# Mutating a nanobody against an archaeal endonuclease

The target is an endonuclease from Archaea, or possibly one domain of it. Its site combines a helical surface rich in aromatic and aliphatic side chains with neighbouring loops.

Target sequence: MREKRLYKPIIELFNKLGYHKVQKEVPIFENIITGKRVDLVFINGVKKSAVEVKVKDWEKALFQAYLNAYFFDKSYVALPKDIVDKLNLEIFKSYHVGVISVHKRHPEIVLEARGIAW

Starting nanobody: QVQLQESGGGLVQAGGSLRLSCAASERTSSFIIAGWFRQAPGREREFLAQIAGNGRLTYYAESVKDRTTISRDNAKNTVYLEMNNLNADDTGIYFCAALQLLFPGRPDWTFYWGQGTQVTVSS

This is the structural model for those sequences.
Amino acid sequence: MREKRLYKPIIELFNKLGYHKVQKEVPIFENIITGKRVDLVFINGVKKSAVEVKVKDWEKALFQAYLNAYFFDKSYVALPKDIVDKLNLEIFKSYHVGVISVHKRHPEIVLEARGIAW
Amino acid sequence: QVQLQESGGGLVQAGGSLRLSCAASERTSSFIIAGWFRQAPGREREFLAQIAGNGRLTYYAESVKDRTTISRDNAKNTVYLEMNNLNADDTGIYFCAALQLLFPGRPDWTFYWGQGTQVTVSS
Repeated sequence: MREKRLYKPIIELFNKLGYHKVQKEVPIFENIITGKRVDLVFINGVKKSAVEVKVKDWEKALFQAYLNAYFFDKSYVALPKDIVDKLNLEIFKSYHVGVISVHKRHPEIVLEARGIAW
Repeated sequence: QVQLQESGGGLVQAGGSLRLSCAASERTSSFIIAGWFRQAPGREREFLAQIAGNGRLTYYAESVKDRTTISRDNAKNTVYLEMNNLNADDTGIYFCAALQLLFPGRPDWTFYWGQGTQVTVSS
């Protein structure tokens, strides 16, 4: 329940970034991987960005976002600021995963997603 | 068609260790993710561990993370599972699985399971 409280601020952020269409809880995975659904998918024409929202387990969020990067143009994790402040952002960067820091329902992109070049 | 073949199962003494191998018919570097599951008789298949294609990012089920290691050797096209301090609850069929992305930028993927290898833990 706490994680879904963060959805609205993140949706507003992506709307300002030009993503005016959102899909929630989008199923894309089968049983090999934890997490069968992408929390939020933002759509701007043919461009799609995925966001995994977690309040504690950043390692699970990173792995889920790593997988999302293969299916979407950009992939992010959204985490509370107190978690983000303790992270080594270089590991997220090395997996092409962006990071959104959420403080008192105010989201900020602190590491931009780069997408995977094929 | 990717084929996955597990090996290294069999009878193991309680308190002992197992090391399973999953040989792939294609390069393991082409997998986005590989993982291990197990299934005890009469129960649902249980996730154990997964590893990203580049081998650096791993994730483990909480129940086994303190005694389990997943790894890969791309030169041998093999994914490994090591588990220590075995007990009777570790008895079951152990399955390798892999996710291969067929086309970049599309949600097209192929998911493969191995045939499984039996692990039996005796007291």

The target's helices supply Leu62, Phe63, Tyr66, Leu67, Tyr70, Phe71 and Tyr95, while its loops add Trp118 and the stretch from Ile28 to Thr34. Numbering runs sequentially along each chain, without an antibody scheme.

All structures and binding changes here are computed from modelled interfaces, not measured. Each step mutates the template, meaning the best nanobody so far, and is compared with it.

## 1. What does Leu57Val do?

Predicted binding is much weaker. In the template, CDR2 residue Leu57 lies against the target's Leu62, Phe63, Tyr66 and Tyr95, and its backbone hydrogen-bonds to Tyr95. The valine variant has no reliable placement; its shorter side chain, branched near the backbone, may be unable to fill this patch. Leucine stays.

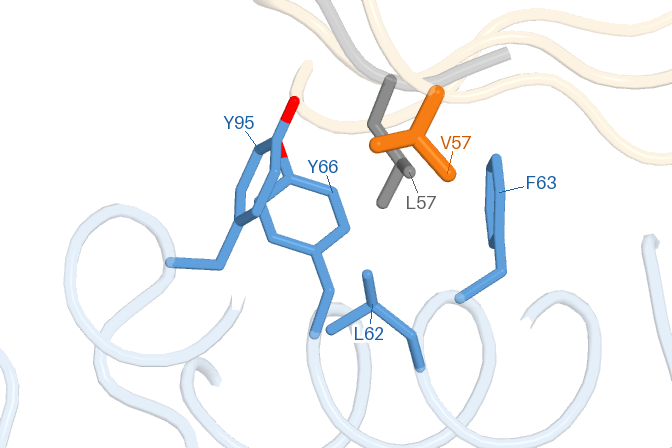
Leu57Val, with the old side chain gray, the new one orange, and target Leu62, Phe63, Tyr66 and Tyr95 blue. These views use one predicted model apiece and draw its polar contacts as dashes; the discussion ignores those that don't recur across predictions.

## 2. How do Ile32Val and Pro104Ile fare?

The calculation disfavors the pair, so it is dropped. The nanobody's Ile32, in CDR1, rests on target Tyr66 and Tyr70, while Pro104 in CDR3 has no consistent contact. The new interface is uncertain. Either a smaller hydrophobic side chain or the loss of proline's rigidity could be responsible.

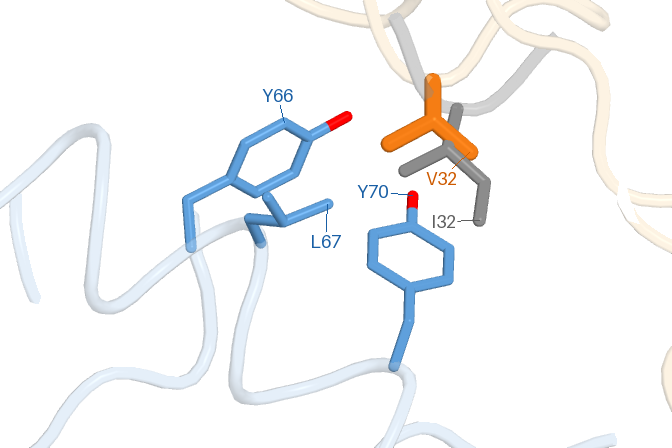
Ile32Val beside target Tyr66, Leu67 and Tyr70.

## 3. What follows from Ala98Gly and Phe111Leu?

This variant is predicted to bind worse and is not kept. In the template's CDR3, Ala98 grazes target Ile32, and Phe111 covers target Asn31 and Ile32. Shrinking both may loosen the hold on that loop, though the new contacts cannot be assigned confidently.

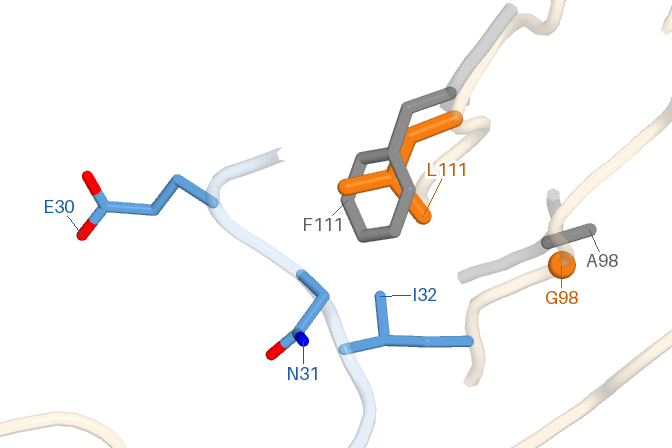
Phe111Leu and Ala98Gly near target Glu30, Asn31 and Ile32.

## 4. What about Leu57Phe with Phe111Tyr?

Predicted binding is weaker, and the template stands. A ring replaces the leucine facing the target's helical patch, and a hydroxyl is added to the ring facing target Asn31 and Ile32. With no dependable pose, this step alone cannot separate their effects.

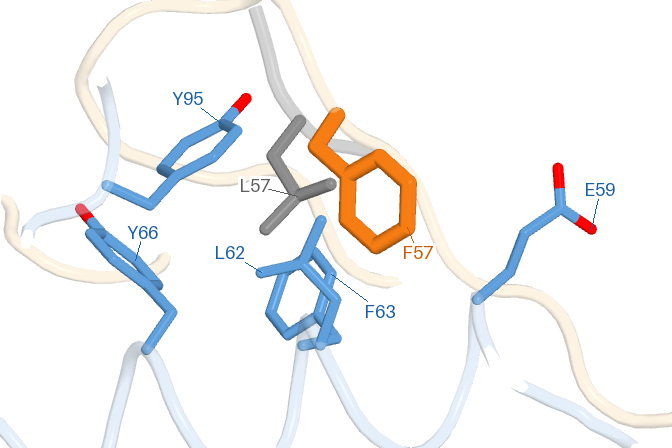
Leu57Phe among target Leu62, Phe63, Tyr66 and Tyr95.

## 5. How does Leu57Thr compare?

It is strongly disfavored by the calculation and discarded. The model cannot settle on a placement, but threonine is shaped like valine and carries a hydroxyl, so it probably matches leucine's hydrophobic partners poorly.

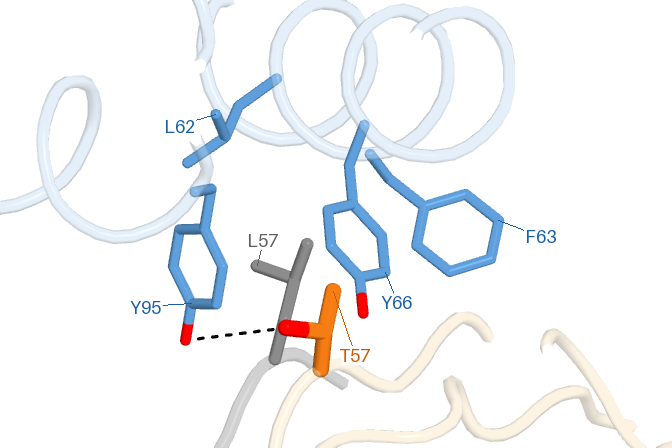
Leu57Thr with target Leu62, Phe63, Tyr66 and Tyr95.

## 6. What does Leu57Phe do alone?

The nanobody is predicted to bind far worse, so Leu57 remains. The pose is again uncertain, but hydrophobicity alone seems insufficient: a rigid ring may not fit where leucine does. The milder loss in step 4 hints that Phe111Tyr partly compensates there.

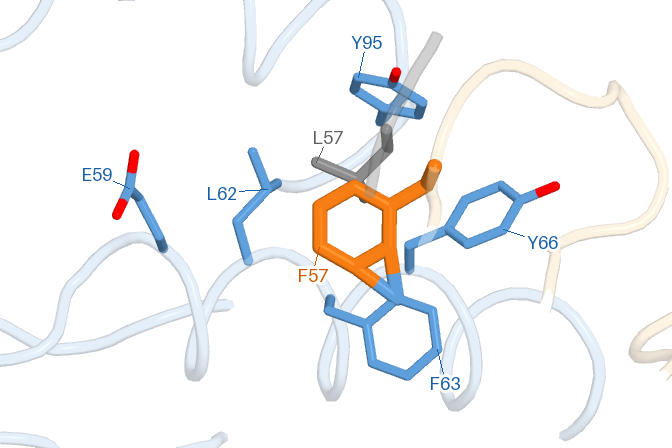
Leu57Phe facing target Glu59, Leu62, Phe63, Tyr66 and Tyr95.

## 7. What happens with Asn54Asp, Leu101Val and Pro107Leu?

Predicted binding is much stronger, and this becomes the template. In CDR2, Asp54 keeps asparagine's contact with target Tyr95 and adds a hydrogen bond to it. In CDR3, position 101 trades target Tyr70 and Trp118 for Phe71. Leu107 also reaches Phe71, whereas the proline had no stable partner.

Elsewhere, the nanobody's Arg56 now hydrogen-bonds to target Ser94 and leans on Tyr95, and its Pro104 meets target Tyr70. Hydrophobic cover for Phe71 and the new polar bonds plausibly both help, but no single mutation can be credited.

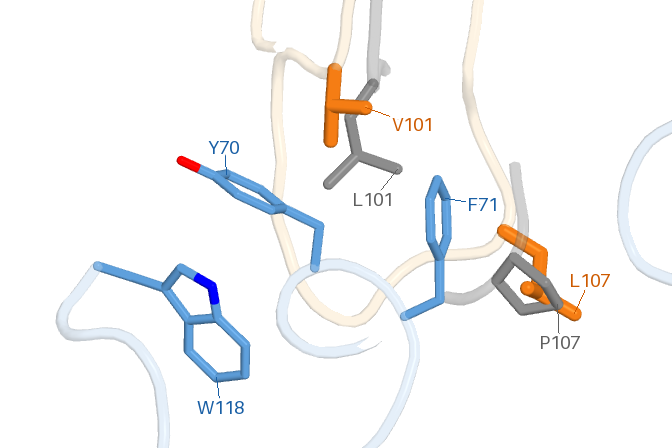
Leu101Val and Pro107Leu beside target Tyr70, Phe71 and Trp118.

## 8. How do Leu99Lys and Leu107Phe compare?

Predicted binding is about the same, so the template is retained. In CDR3, Lys99 gives up leucine's contact with target Phe29, while Phe107 stays on target Phe71. Other contacts shift both ways: nanobody Val101 leaves Phe71, for example, while Leu57 gains target Tyr66. These changes may cancel out.

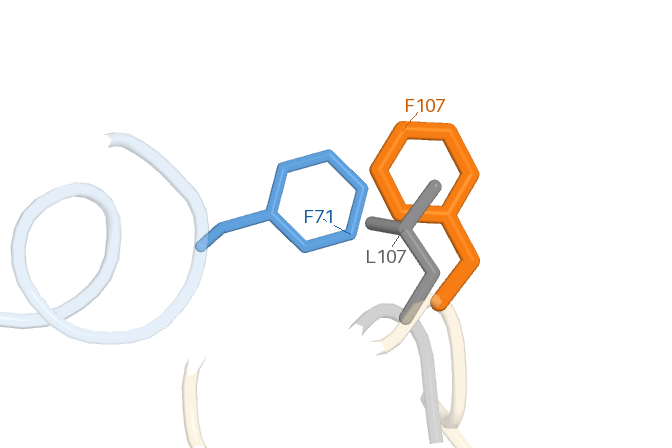
Leu107Phe next to target Phe71.

## 9. What comes of Asp54Ile, Leu57Gly and Gly105Arg?

The calculation heavily disfavors the set, and none is kept. Ile54 touches target Tyr66 and Tyr95, bonding to the latter through its backbone. In CDR3, Arg105 exchanges glycine's backbone hydrogen bond with target Tyr70 for a salt bridge to Asp73. Gly57 keeps the backbone bond to Tyr95 but loses all of leucine's packing, a likely cost given the earlier steps.

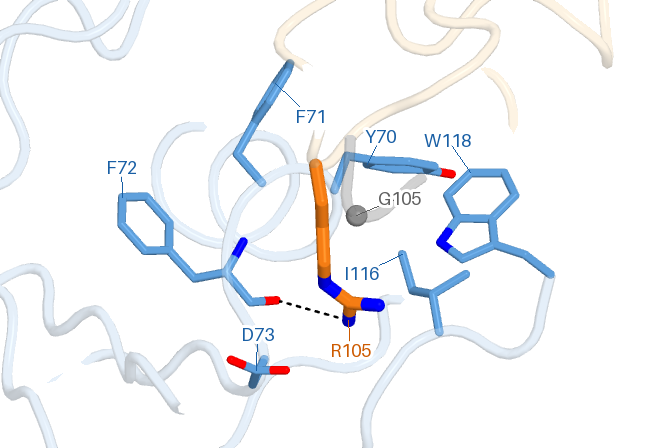
Gly105Arg near target Tyr70, Phe71, Asp73 and Trp118.

## 10. What do Ile51Met, Arg56Ile and Leu57Phe do?

Together they make predicted binding far weaker and are set aside. Within CDR2, position 51 only brushes target Phe63 before and after. Ile56 loses arginine's bond to target Ser94 and most of its Tyr95 contact. Phe57 still meets the hydrophobic patch, but its backbone bond to Tyr95 disappears, as does the one from nanobody Gly53 to target Tyr66. The ring may be displacing the loop.

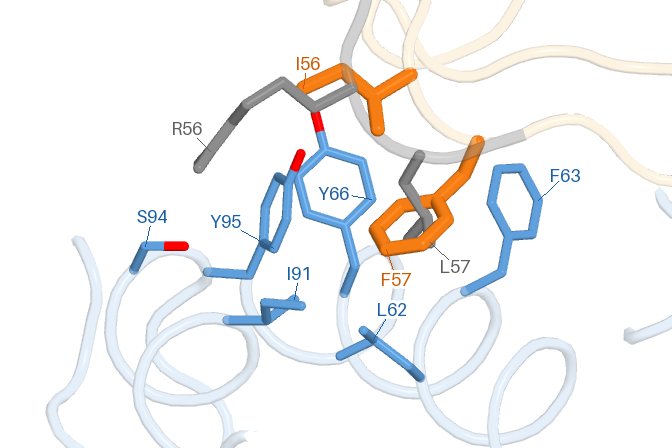
Leu57Phe and Arg56Ile with target Leu62, Phe63, Tyr66, Ser94 and Tyr95.

## 11. How do Arg56Glu and Tyr59Lys fare?

This design is predicted to bind much worse, leaving the template unchanged. No trustworthy pose emerges. Glutamate reverses the charge beside target Ser94 and Tyr95, and lysine replaces a CDR2 ring that lay on target Lys60 and Phe63. Lost packing or repulsion from Lys60 could contribute.

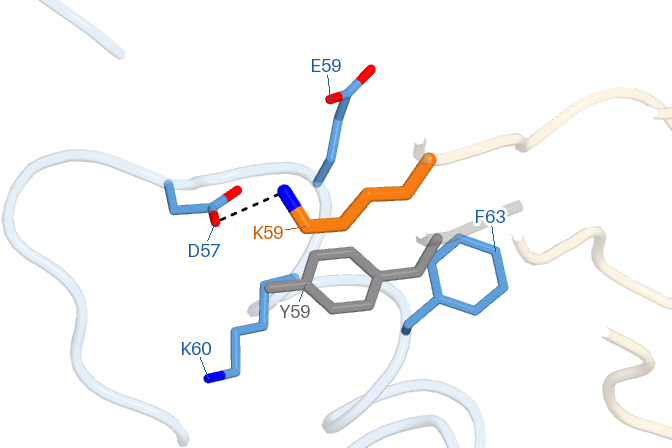
Tyr59Lys beside target Asp57, Glu59, Lys60 and Phe63.

## 12. What about Ile33Val, Asp54Asn and Tyr59Phe?

The combination is disfavored and not carried forward. In CDR1, Val33 keeps target Phe63 and Leu67 but loses target Ile33. Asn54 still hydrogen-bonds to target Tyr95, and Phe59 adds target Thr34 to tyrosine's contacts. The nanobody's Arg56 lets go of Ser94 and Tyr95, while packing grows elsewhere. These contacts do not clearly explain the loss.

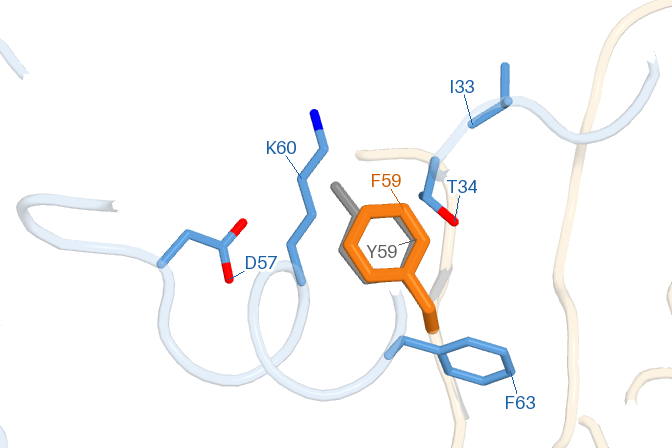
Tyr59Phe near target Thr34, Asp57, Lys60 and Phe63.

## 13. What happens when Ile33Val accompanies Gly53Ala?

The pair is predicted to bind better and enters the template. Val33 again keeps target Phe63 and Leu67 while losing target Ile33. Ala53, in CDR2, preserves glycine's backbone bond to target Tyr66. The nanobody's Ile32, Ala52 and Leu57 gain target Leu67, Phe63 and Tyr66, respectively.

Alanine may steady the loop, although its effect is not isolated. Arg56 loses the same contacts as in step 12, suggesting that they are dispensable.

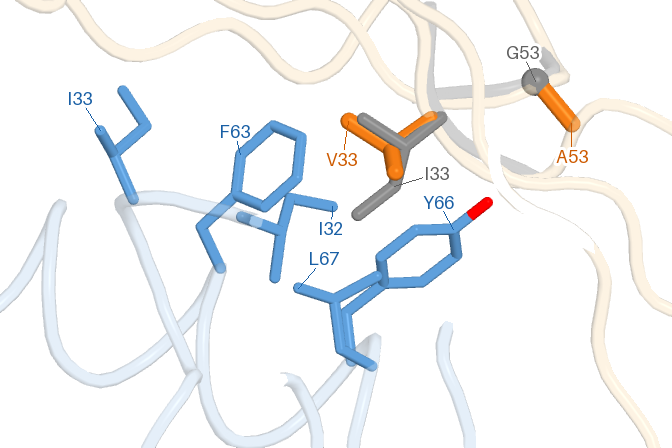
Ile33Val and Gly53Ala with target Ile33, Phe63, Tyr66 and Leu67.

## 14. What does Trp109Arg do?

The calculation favors it, and the template takes it up. In CDR3, tryptophan lay against target Phe29 and Phe71. Arginine gives up Phe29, keeps Phe71 and hydrogen-bonds to the backbone of target Ile28. Its long aliphatic stem and polar tip appear to suit a spot offering both a ring and a backbone carbonyl.

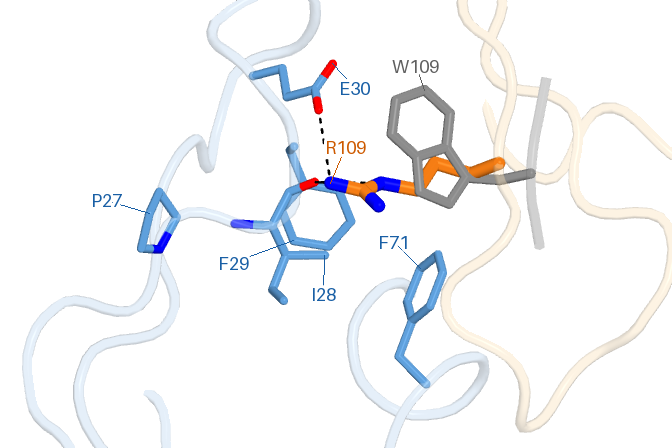
Trp109Arg beside target Ile28, Phe29 and Phe71.

## 15. How does Leu57Ser fare?

Predicted binding is far weaker, so leucine is kept. The variant cannot be placed reliably. Small, polar serine presumably cannot replace leucine's packing against target Leu62, Phe63, Tyr66 and Tyr95.

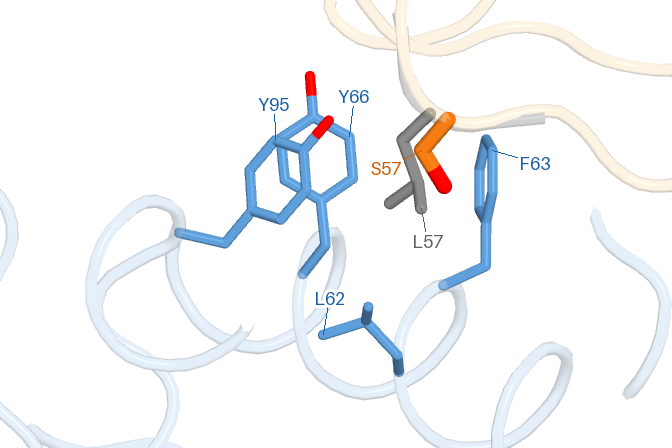
Leu57Ser among target Leu62, Phe63, Tyr66 and Tyr95.

## The resulting design

The best design comes from step 14 and carries Ile33Val, Gly53Ala, Asn54Asp, Leu101Val, Pro107Leu and Trp109Arg. It is predicted to bind far better than the start, with a confidently modelled interface.

Final nanobody: QVQLQESGGGLVQAGGSLRLSCAASERTSSFIVAGWFRQAPGREREFLAQIAADGRLTYYAESVKDRTTISRDNAKNTVYLEMNNLNADDTGIYFCAALQVLFPGRLDRTFYWGQGTQVTVSS

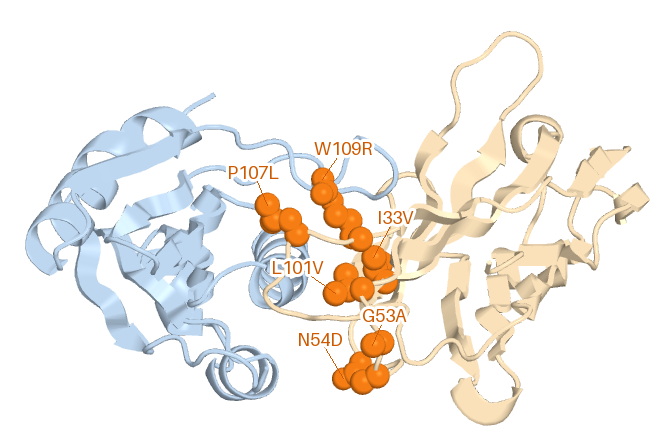
The final complex, with the target pale blue, the nanobody pale orange and the mutated side chains as orange spheres.

## What this target wants from a binder

Above all, the predictions favor leucine at nanobody position 57, set against target Leu62, Phe63, Tyr66 and Tyr95. Around it, the favored design has backbone bonds from Ile32 and Ala53 to target Tyr66, a small aliphatic Val33 on target Phe63 and Leu67, and a polar Asp54 bonded to target Tyr95. Its Tyr59 lays a ring on target Lys60 and Phe63 and hydrogen-bonds to target Asp57.

In CDR3, the calculation favors aliphatic residues at 101 and 107 around target Phe71, and arginine at 109 reaching the target's backbone, with aromatic Phe111 retained on the loop around target Ile32. Only the preferences at 57 and 109 rest on single mutations.

The predictions argue against making position 57 smaller, polar or aromatic. They also disfavor shrinking 98 and 111 together, pairing Val32 with Ile104, and pairing Glu56 with Lys59.